Target, a UreE urease accessory N-terminal domain-containing protein from Ureaplasma (possibly a single domain of it): MIYKEIVRNIIKHPLILPDGKHYHLHKILTSKDELRKGEVTLVAENGKEYTVDLSAFVDLLVDGDCIFDDNHSLVALYFDDAK

Starting nanobody (VHH): QLQLVESGGGLVQPGGSLRLSCEASGFTFSDSDMGWYRQAPGKQRELVAYILYYGSTLYADSVKGRFTISRDNAKNTVYLQMNSLRPEDTAIYYCAKLAVDSDGDVEFYWGKGTPVTVSS

The two are predicted to dock like this:
């Protein structure tokens, strides 16, 4: 599966969930330079791999942009570019 | 045990300025991302400004260039400087922390809010 879209942003649109519903957040720390390469495989904090190609709009990406939301789990991008 | 205490709200004229403060306790502040959200009557709570532990910031489009988020890790405090205030900025302003526990469960923690009214 190659992820090519942002489906939501967890920071801009906070979760307000009904009782008993839970989300799991898996963070991917990356950089815009990495994503400019085209198709890349990233590793989330939980060790899972995600192949993405977001190069078409990488300059629009912001912290908390999610590539995945299945109503149970979120996978979000975070950009620690402070080399 | 986790506490977020907002202060600095009040009544101000259009074009005026306010500075909000949020003092945090019960967690390691320097490792935490912090934010300001607001809720006007009859509306959903929305992002105002957010600051990541590594210093990156996000702003709602409606406040860019007018509001500035900052943090002081020595005082466990996050700030919101609000300039050029408009009547549409009227809301209750909430300090927030996004937490993820060891099981990966996501939760927003909210302060009790500080009201801001912009009116002539």
């Amino acid at each position: 599966m190659i992820y090519k879209e942002i489906v939501r942003n967890i920071i801009k649109h906070p979760l307000i969930l009904p009782d008993g519903k839970h989300y799991h957040l898996h963070k991917i720390l990356t950089s815009k330079d990495e994503l400019r390469k085209g198709e890349v495989t990233l590793v989330a904090e939980n060790g899972k791999e995600y192949t993405v190609d977001l190069s078409a709009f990488v300059d629009l990406l912001v912290d908390g942009d999610c590539i995945f939301d299945d109503n149970h789990s979120l996978v979000a991008l975070y950009f620690d570019d402070a080399k | 045990q986790l506490q977020l205490v907002e202060s600095g709200g009040g009544l101000v004229q259009p074009g005026g300025s306010l500075r909000l403060s949020c003092e945090a306790s019960g967690f390691t502040f320097s490792d935490s991302d912090m934010g300001w959200y607001r809720q006007a009557p009859g509306k959903q709570r929305e992002l105002v400004a957010y600051i990541l532990y590594y210093g990156s910031t996000l702003y709602a489009d409606s406040v860019k260039g007018r509001f500035t988020i900052s943090r002081d890790n020595a005082k466990n405090t996050v700030y919101l400087q609000m300039n050029s205030l408009r009547p549409e900025d009227t809301a209750i302003y909430y300090c927030a922390k996004l937490a993820v526990d060891s099981d990966g469960d996501v939760e927003f923690y909210w302060g009790k809010g500080t009201p801001v009214t912009v009116s002539s």

The site combined the target's strand from Tyr23 to Lys27, a largely nonpolar loop from Ile10 to Ile16, and a patch where Asp63 and Asp80 lay near Tyr78. The binder's CDR3 paired with the strand through backbone hydrogen bonds, its framework residues Tyr37, Leu47 and Trp110 rested against the loop, and its CDR2 covered the acidic patch.

All structures and effects here were computed, by predicting complexes and comparing their interfaces, and none was measured. Each mutant was compared with the reference, the best design up to that point. Numbering runs sequentially along each chain rather than by an antibody scheme, and residues are the binder's unless identified as the target's.

## Mutant 1: Asp33Asn

Asp33 in CDR1, which only grazed target Lys27 and Tyr78, became a neutral amide. The mutation was predicted to destabilize the complex severely and was dropped. No reliable binding geometry emerged. Lost attraction to target Lys27 may have contributed, but such faint contacts did not explain so large an effect.

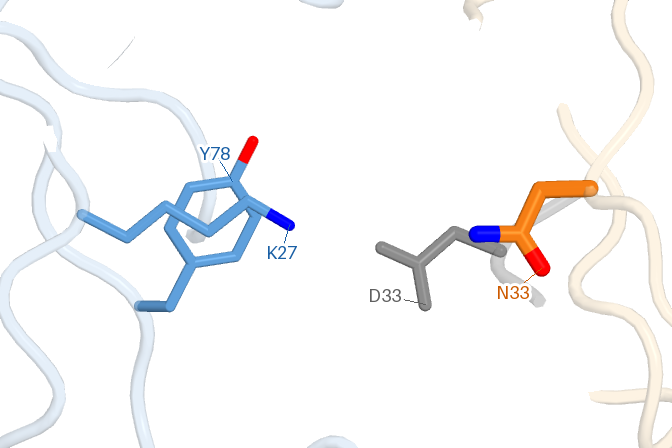
Asp33Asn near target Lys27 and Tyr78, with the old side chain gray, the new one orange and target residues blue. In every panel, a dashed line is a polar contact in that particular model; a bond that most other predictions lack is treated as absent in the text.

## Mutant 2: Asp103Tyr and Phe108Arg

In CDR3, Asp103 had hydrogen-bonded through its backbone to target His24, while Phe108 lay against target Pro14. The predicted effect of replacing both was strongly negative, and the reference stood. The mutant could not be placed with confidence. A charge beside the nonpolar loop was a plausible cause, though this pair could not separate the mutations.

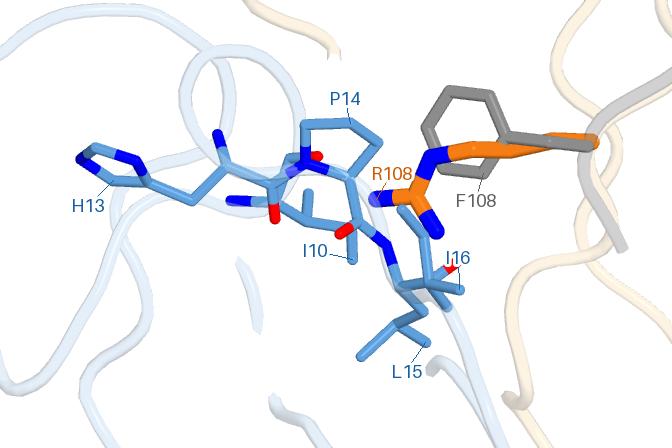
Phe108Arg, overlaid on the earlier design's pose, with target Ile10, His13, Pro14, Leu15 and Ile16.

## Mutant 3: Leu52Arg and Asp105Gln

Leu52 in CDR2 had touched target Asp63 and Tyr78, and Asp105 in CDR3 had hydrogen-bonded to target His24. Together the mutations were expected to enhance affinity, and both entered the reference.

Arg52 formed salt bridges with target Asp63 and Asp80 and still met Tyr78, although it approached the target's positive Lys27. Gln105 contacted and hydrogen-bonded to target His22, while its backbone bonded to target His24. Phe108 reached target Leu15, but Tyr54 lost its interactions with target Asp63 and Phe79. Charge pairing offered a likely explanation, without yet establishing either mutation's share.

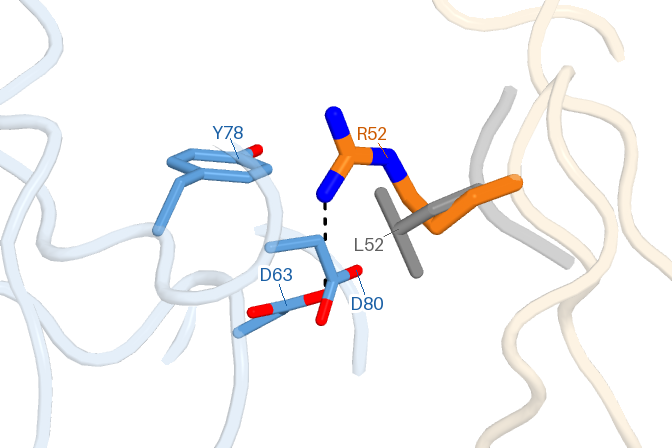
Leu52Arg with target Asp63, Tyr78 and Asp80.

## Mutant 4: Tyr54Phe

Tyr54 in CDR2 now leaned on target Asp80 and hydrogen-bonded to it. Removing its hydroxyl was predicted to stabilize the complex, so Phe54 was kept. The ring stayed against target Asp80, and Arg52 gained close contact with target Asp63. The hydrogen bond was apparently dispensable, and its removal may have let the arginine settle better.

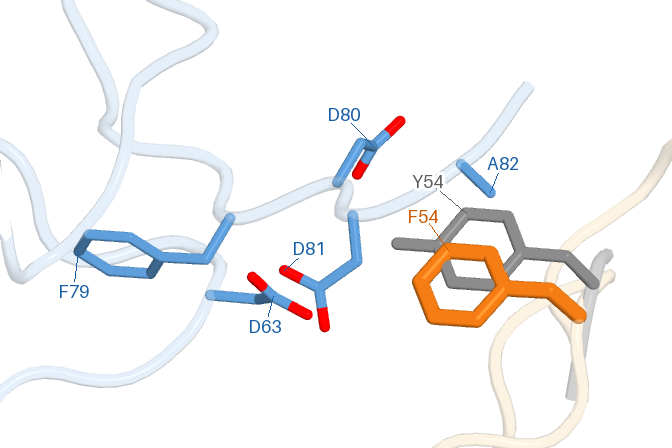
Tyr54Phe with target Asp63 and the stretch from Phe79 to Ala82.

## Mutant 5: Gly104Tyr

Gly104 in CDR3 had offered only a backbone hydrogen bond to the backbone of target Leu25. With tyrosine there, the predicted effect was positive, and this mutant became the reference. The backbone bond survived, while the new side chain lay against target His26, Glu45 and Asn46 and hydrogen-bonded to the Glu45 backbone. It probably helped by covering unused surface without disturbing the strand pairing.

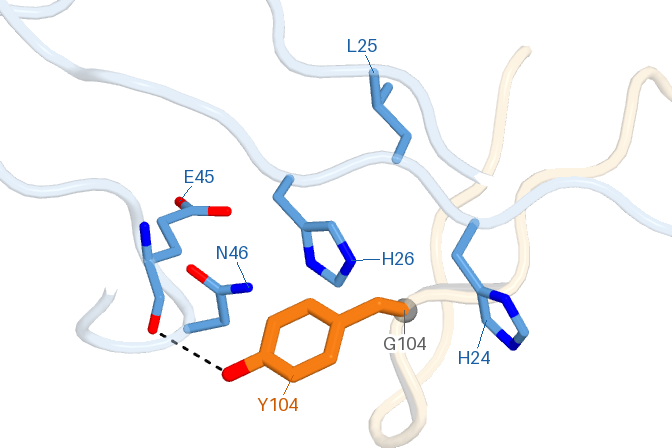
Gly104Tyr with target His24, Leu25, His26, Glu45 and Asn46.

## Mutant 6: Phe108Trp

Phe108 in CDR3 sat among target Ile10, Pro14 and Leu15. Enlarging the ring left expected affinity about the same, and phenylalanine stayed. Tryptophan touched target Ile10 and Pro14 but no longer Leu15, suggesting that this patch accepted another aromatic without rewarding extra bulk.

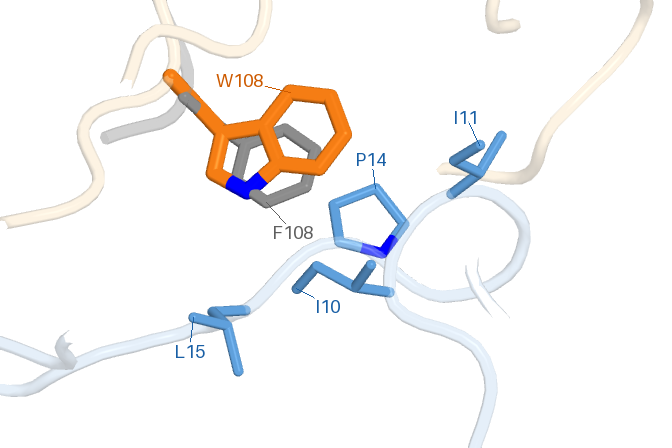
Phe108Trp with target Ile10, Ile11, Pro14 and Leu15.

## Mutant 7: Arg52Phe

Arg52 in CDR2 bridged target Asp63 and Asp80 and rested on target Tyr78. An aromatic replacement was expected to reduce affinity and was not adopted. Phe52 contacted target Ile11, Asp63 and Tyr78, but the added nonpolar contact apparently could not repay the lost salt bridges.

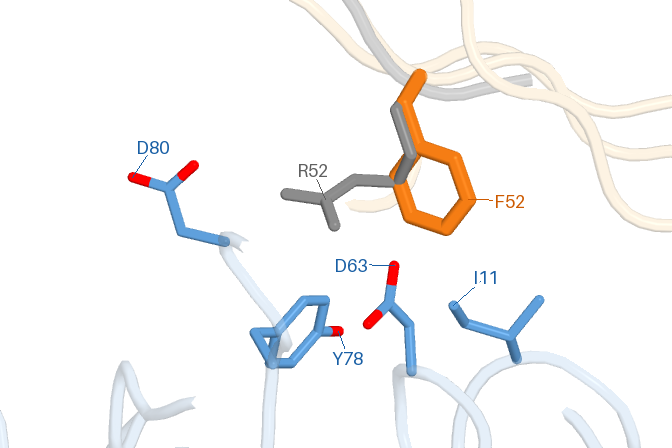
Arg52Phe with target Ile11, Asp63, Tyr78 and Asp80.

## Mutant 8: Arg52Leu

The same arginine, paired with target Asp63 and Asp80, was returned to the starting leucine. The predicted effect was large and negative, so Arg52 remained. Leucine still touched target Asp63 and Tyr78 but offered the acids no countercharge. Because Gln105 was retained, this reversal isolated the value of arginine in the current reference.

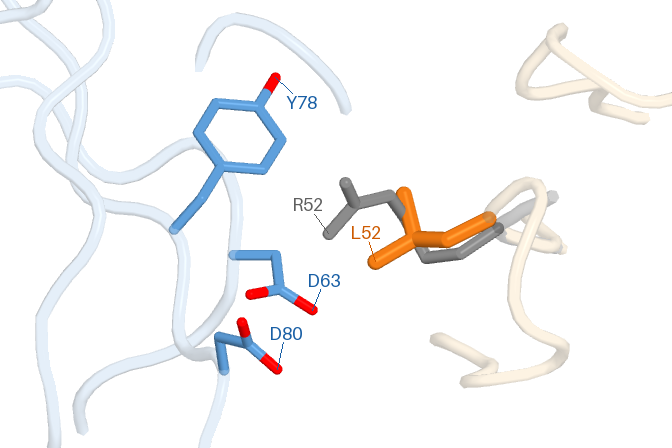
Arg52Leu with target Asp63, Tyr78 and Asp80.

## Mutant 9: Asp103Tyr

Asp103 in CDR3 by now only brushed target His24. Tyrosine had an essentially neutral predicted effect and was not carried forward. It made equally little contact, probably explaining the tolerance. This pointed toward Phe108Arg as the trouble in mutant 2, although the surrounding sequence had since changed.

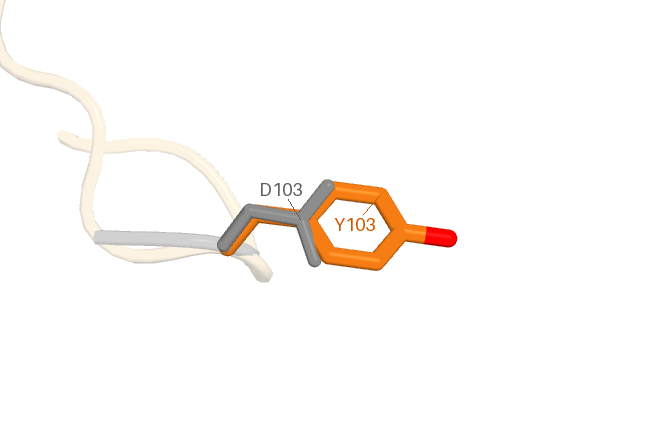
Asp103Tyr, with no target residue near enough to be drawn.

## Mutant 10: Leu58Asn and Gln105Pro

Leu58 in CDR2 lay against target Val62, and Gln105 in CDR3 touched and hydrogen-bonded to target His22. The double mutation was predicted to destabilize the complex greatly and was discarded.

Asn58 found no consistent partner, and Pro105 touched target His22 without the hydrogen bond. Tyr104 lost its backbone bond to target Leu25 and its contact with target His26, while Arg52 left target Tyr78. In exchange, Tyr50 contacted and hydrogen-bonded to target Asp63, and Arg52 bonded to the backbone of target Phe79. Proline may have distorted the strand pairing, but losing the nonpolar leucine could also have mattered.

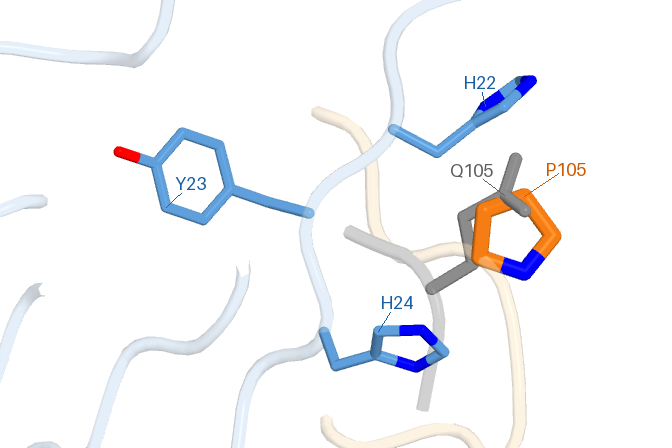
Gln105Pro with target His22, Tyr23 and His24.

## Mutant 11: Phe54Leu and Tyr104Ser

Phe54 in CDR2 covered target Asp80, while Tyr104 in CDR3 spanned target His26, Glu45 and Asn46. Shrinking both was expected to reduce affinity, and the rings were retained. Leu54 had no lasting target contact. Ser104 kept the backbone bond to target Leu25 and touched target His24, but lost the tyrosine's other interactions. Reduced surface coverage at either or both positions was the likely cost.

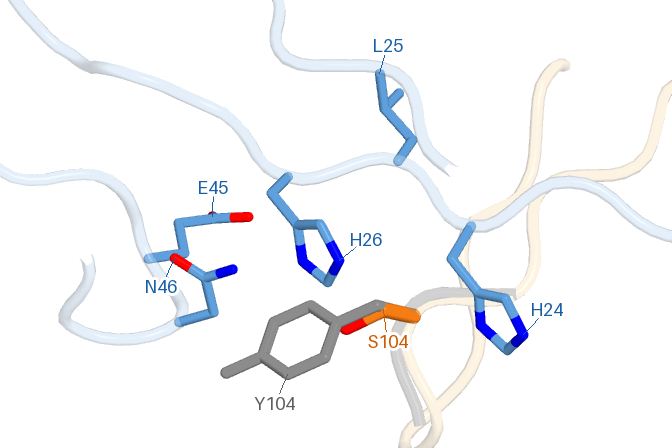
Tyr104Ser with target His24, Leu25, His26, Glu45 and Asn46.

## Mutant 12: Leu98Phe

Leu98 in CDR3 made only marginal contact with target Ile10 and Leu25. For phenylalanine the predicted effect was negative, leaving the reference unchanged. The ring engaged both target residues more fully, but Tyr104 lost contact with target Asn46. The extra bulk may have nudged CDR3 out of position.

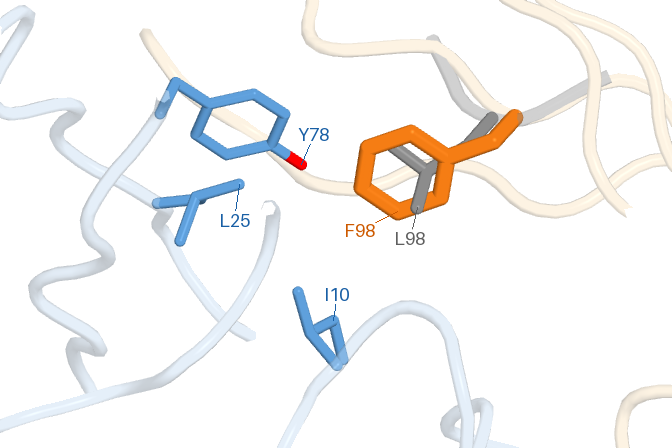
Leu98Phe with target Ile10, Leu25 and Tyr78.

## Mutant 13: Leu98Tyr

Leu98, just within reach of target Ile10 and Leu25, next became tyrosine. This was predicted to destabilize the complex, and leucine stayed. Tyr98 met target Leu25 and hydrogen-bonded to target Tyr78, while framework Arg45 gained contact with target Ile16. These gains did not explain the result, though both aromatic mutants were consistent with limited room here.

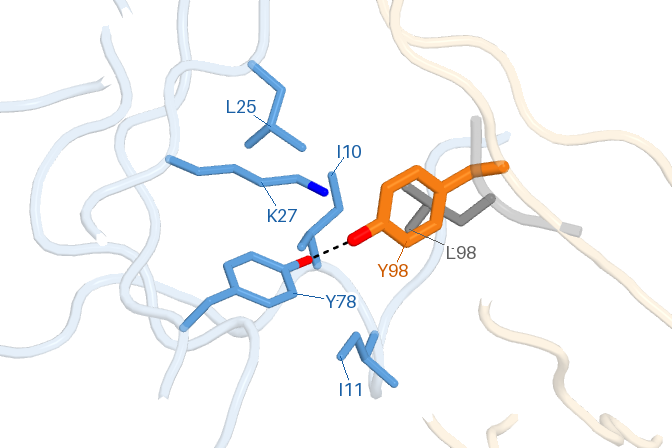
Leu98Tyr with target Ile10, Ile11, Leu25, Lys27 and Tyr78.

## Mutant 14: Leu58Phe

Leu58 in CDR2, whose partner was target Val62, was exchanged for an aromatic residue. Reduced affinity was expected, so the mutation was set aside. Phe58 kept that contact and added target Lys12. The contacts gave no clear reason for the decline, although a broad, rigid ring may have fitted less comfortably.

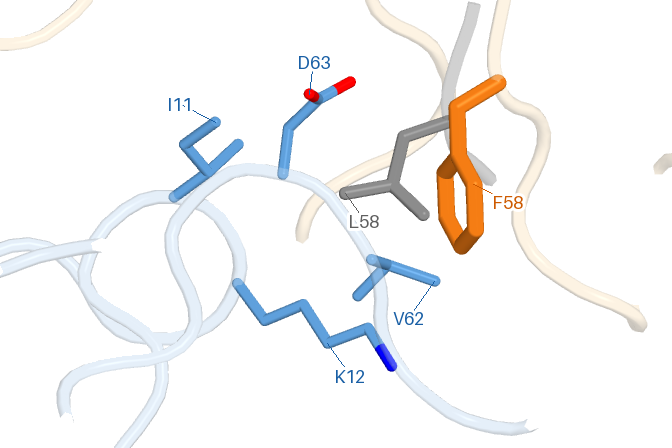
Leu58Phe with target Ile11, Lys12, Val62 and Asp63.

## Mutant 15: Leu58Ile

The same leucine beside target Val62 was replaced by its isomer. Predicted stability was about unchanged, and the reference kept Leu58. Isoleucine touched target Ile11 instead, apparently trading one nonpolar contact for another of similar worth.

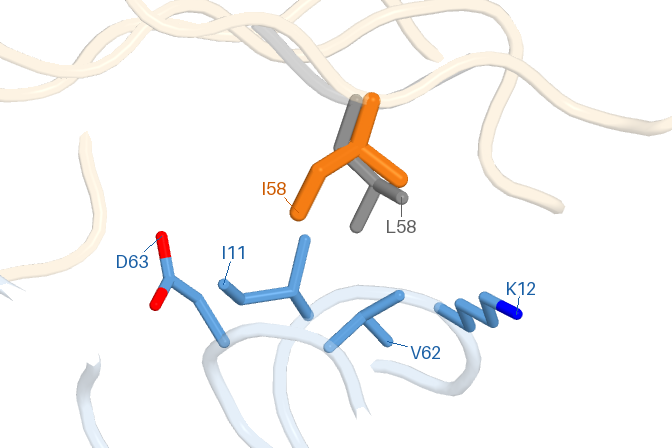
Leu58Ile with target Ile11, Lys12, Val62 and Asp63.

## Mutant 16: Gln105Asn

Gln105 in CDR3, which lay against and hydrogen-bonded to target His22, was shortened by a methylene. The mutation was expected neither to enhance nor to reduce affinity appreciably, and it was not kept. Asn105 hydrogen-bonded to target His24 instead, and Phe108 lost contact with target Leu15. Either histidine seemed an adequate partner for an amide.

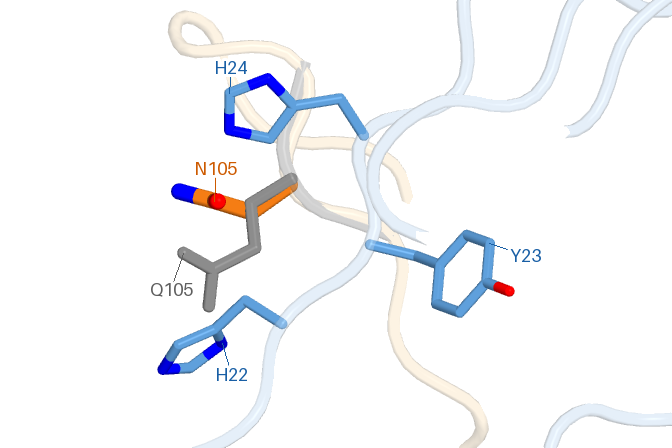
Gln105Asn with target His22, Tyr23 and His24.

## Mutant 17: Arg52Lys

Arg52 in CDR2, in contact with target Asp63, Tyr78 and Asp80, was swapped for another positive residue. The predicted effect was negative, and arginine was retained. Lys52 kept only the salt bridge to target Asp63, while framework Leu47 gained a hydrogen bond between its backbone and that of target Lys12. Charge alone seemed insufficient, probably because arginine's broad guanidinium could engage both acids at once.

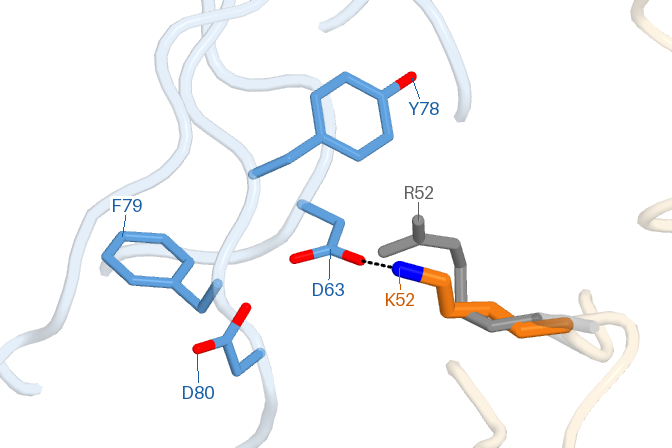
Arg52Lys with target Asp63, Tyr78, Phe79 and Asp80.

## Final design

The best design carried Leu52Arg, Tyr54Phe, Gly104Tyr and Asp105Gln. Its complex was predicted to be far more stable than the starting one, and its interface was modelled with confidence.

Final sequence: QLQLVESGGGLVQPGGSLRLSCEASGFTFSDSDMGWYRQAPGKQRELVAYIRYFGSTLYADSVKGRFTISRDNAKNTVYLQMNSLRPEDTAIYYCAKLAVDSDYQVEFYWGKGTPVTVSS

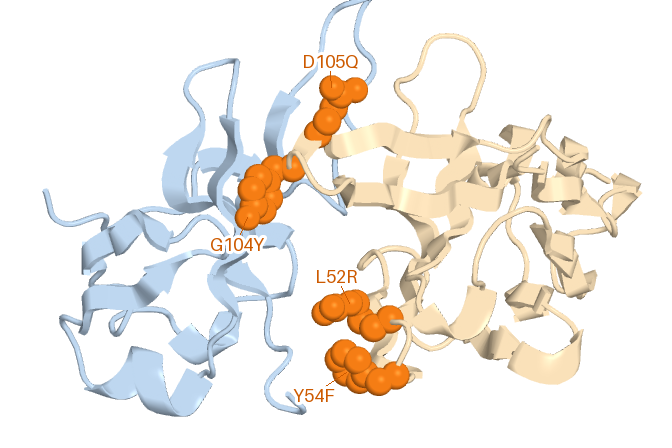
The whole final complex, with the target pale blue, the binder pale orange and side chains that differ from the start as orange spheres.

## What this target wanted

At the acidic patch, the predictions favored arginine at binder position 52, bridging target Asp63 and Asp80, with phenylalanine rather than tyrosine at 54. Along the strand, they favored CDR3 backbone pairing with target Tyr23 and Leu25, a tyrosine at 104 reaching target His26, Glu45 and Asn46, and either amide at 105 beside the target's histidines. The nonpolar loop accepted phenylalanine or tryptophan at 108, alongside the binder's Tyr37, Leu47, Tyr50 and Trp110, which were never varied.

The predictions also favored keeping Asp33 despite its sparse contacts, leucine at 98, and leucine or isoleucine at 58. They disfavored lysine or nonpolar residues at 52 and aromatic rings at 58 or 98, even where these added contacts. Arg108, Asn58, Pro105, Leu54 and Ser104 appeared only in double mutants with negative predicted effects, so each remained a suspected liability rather than an isolated one.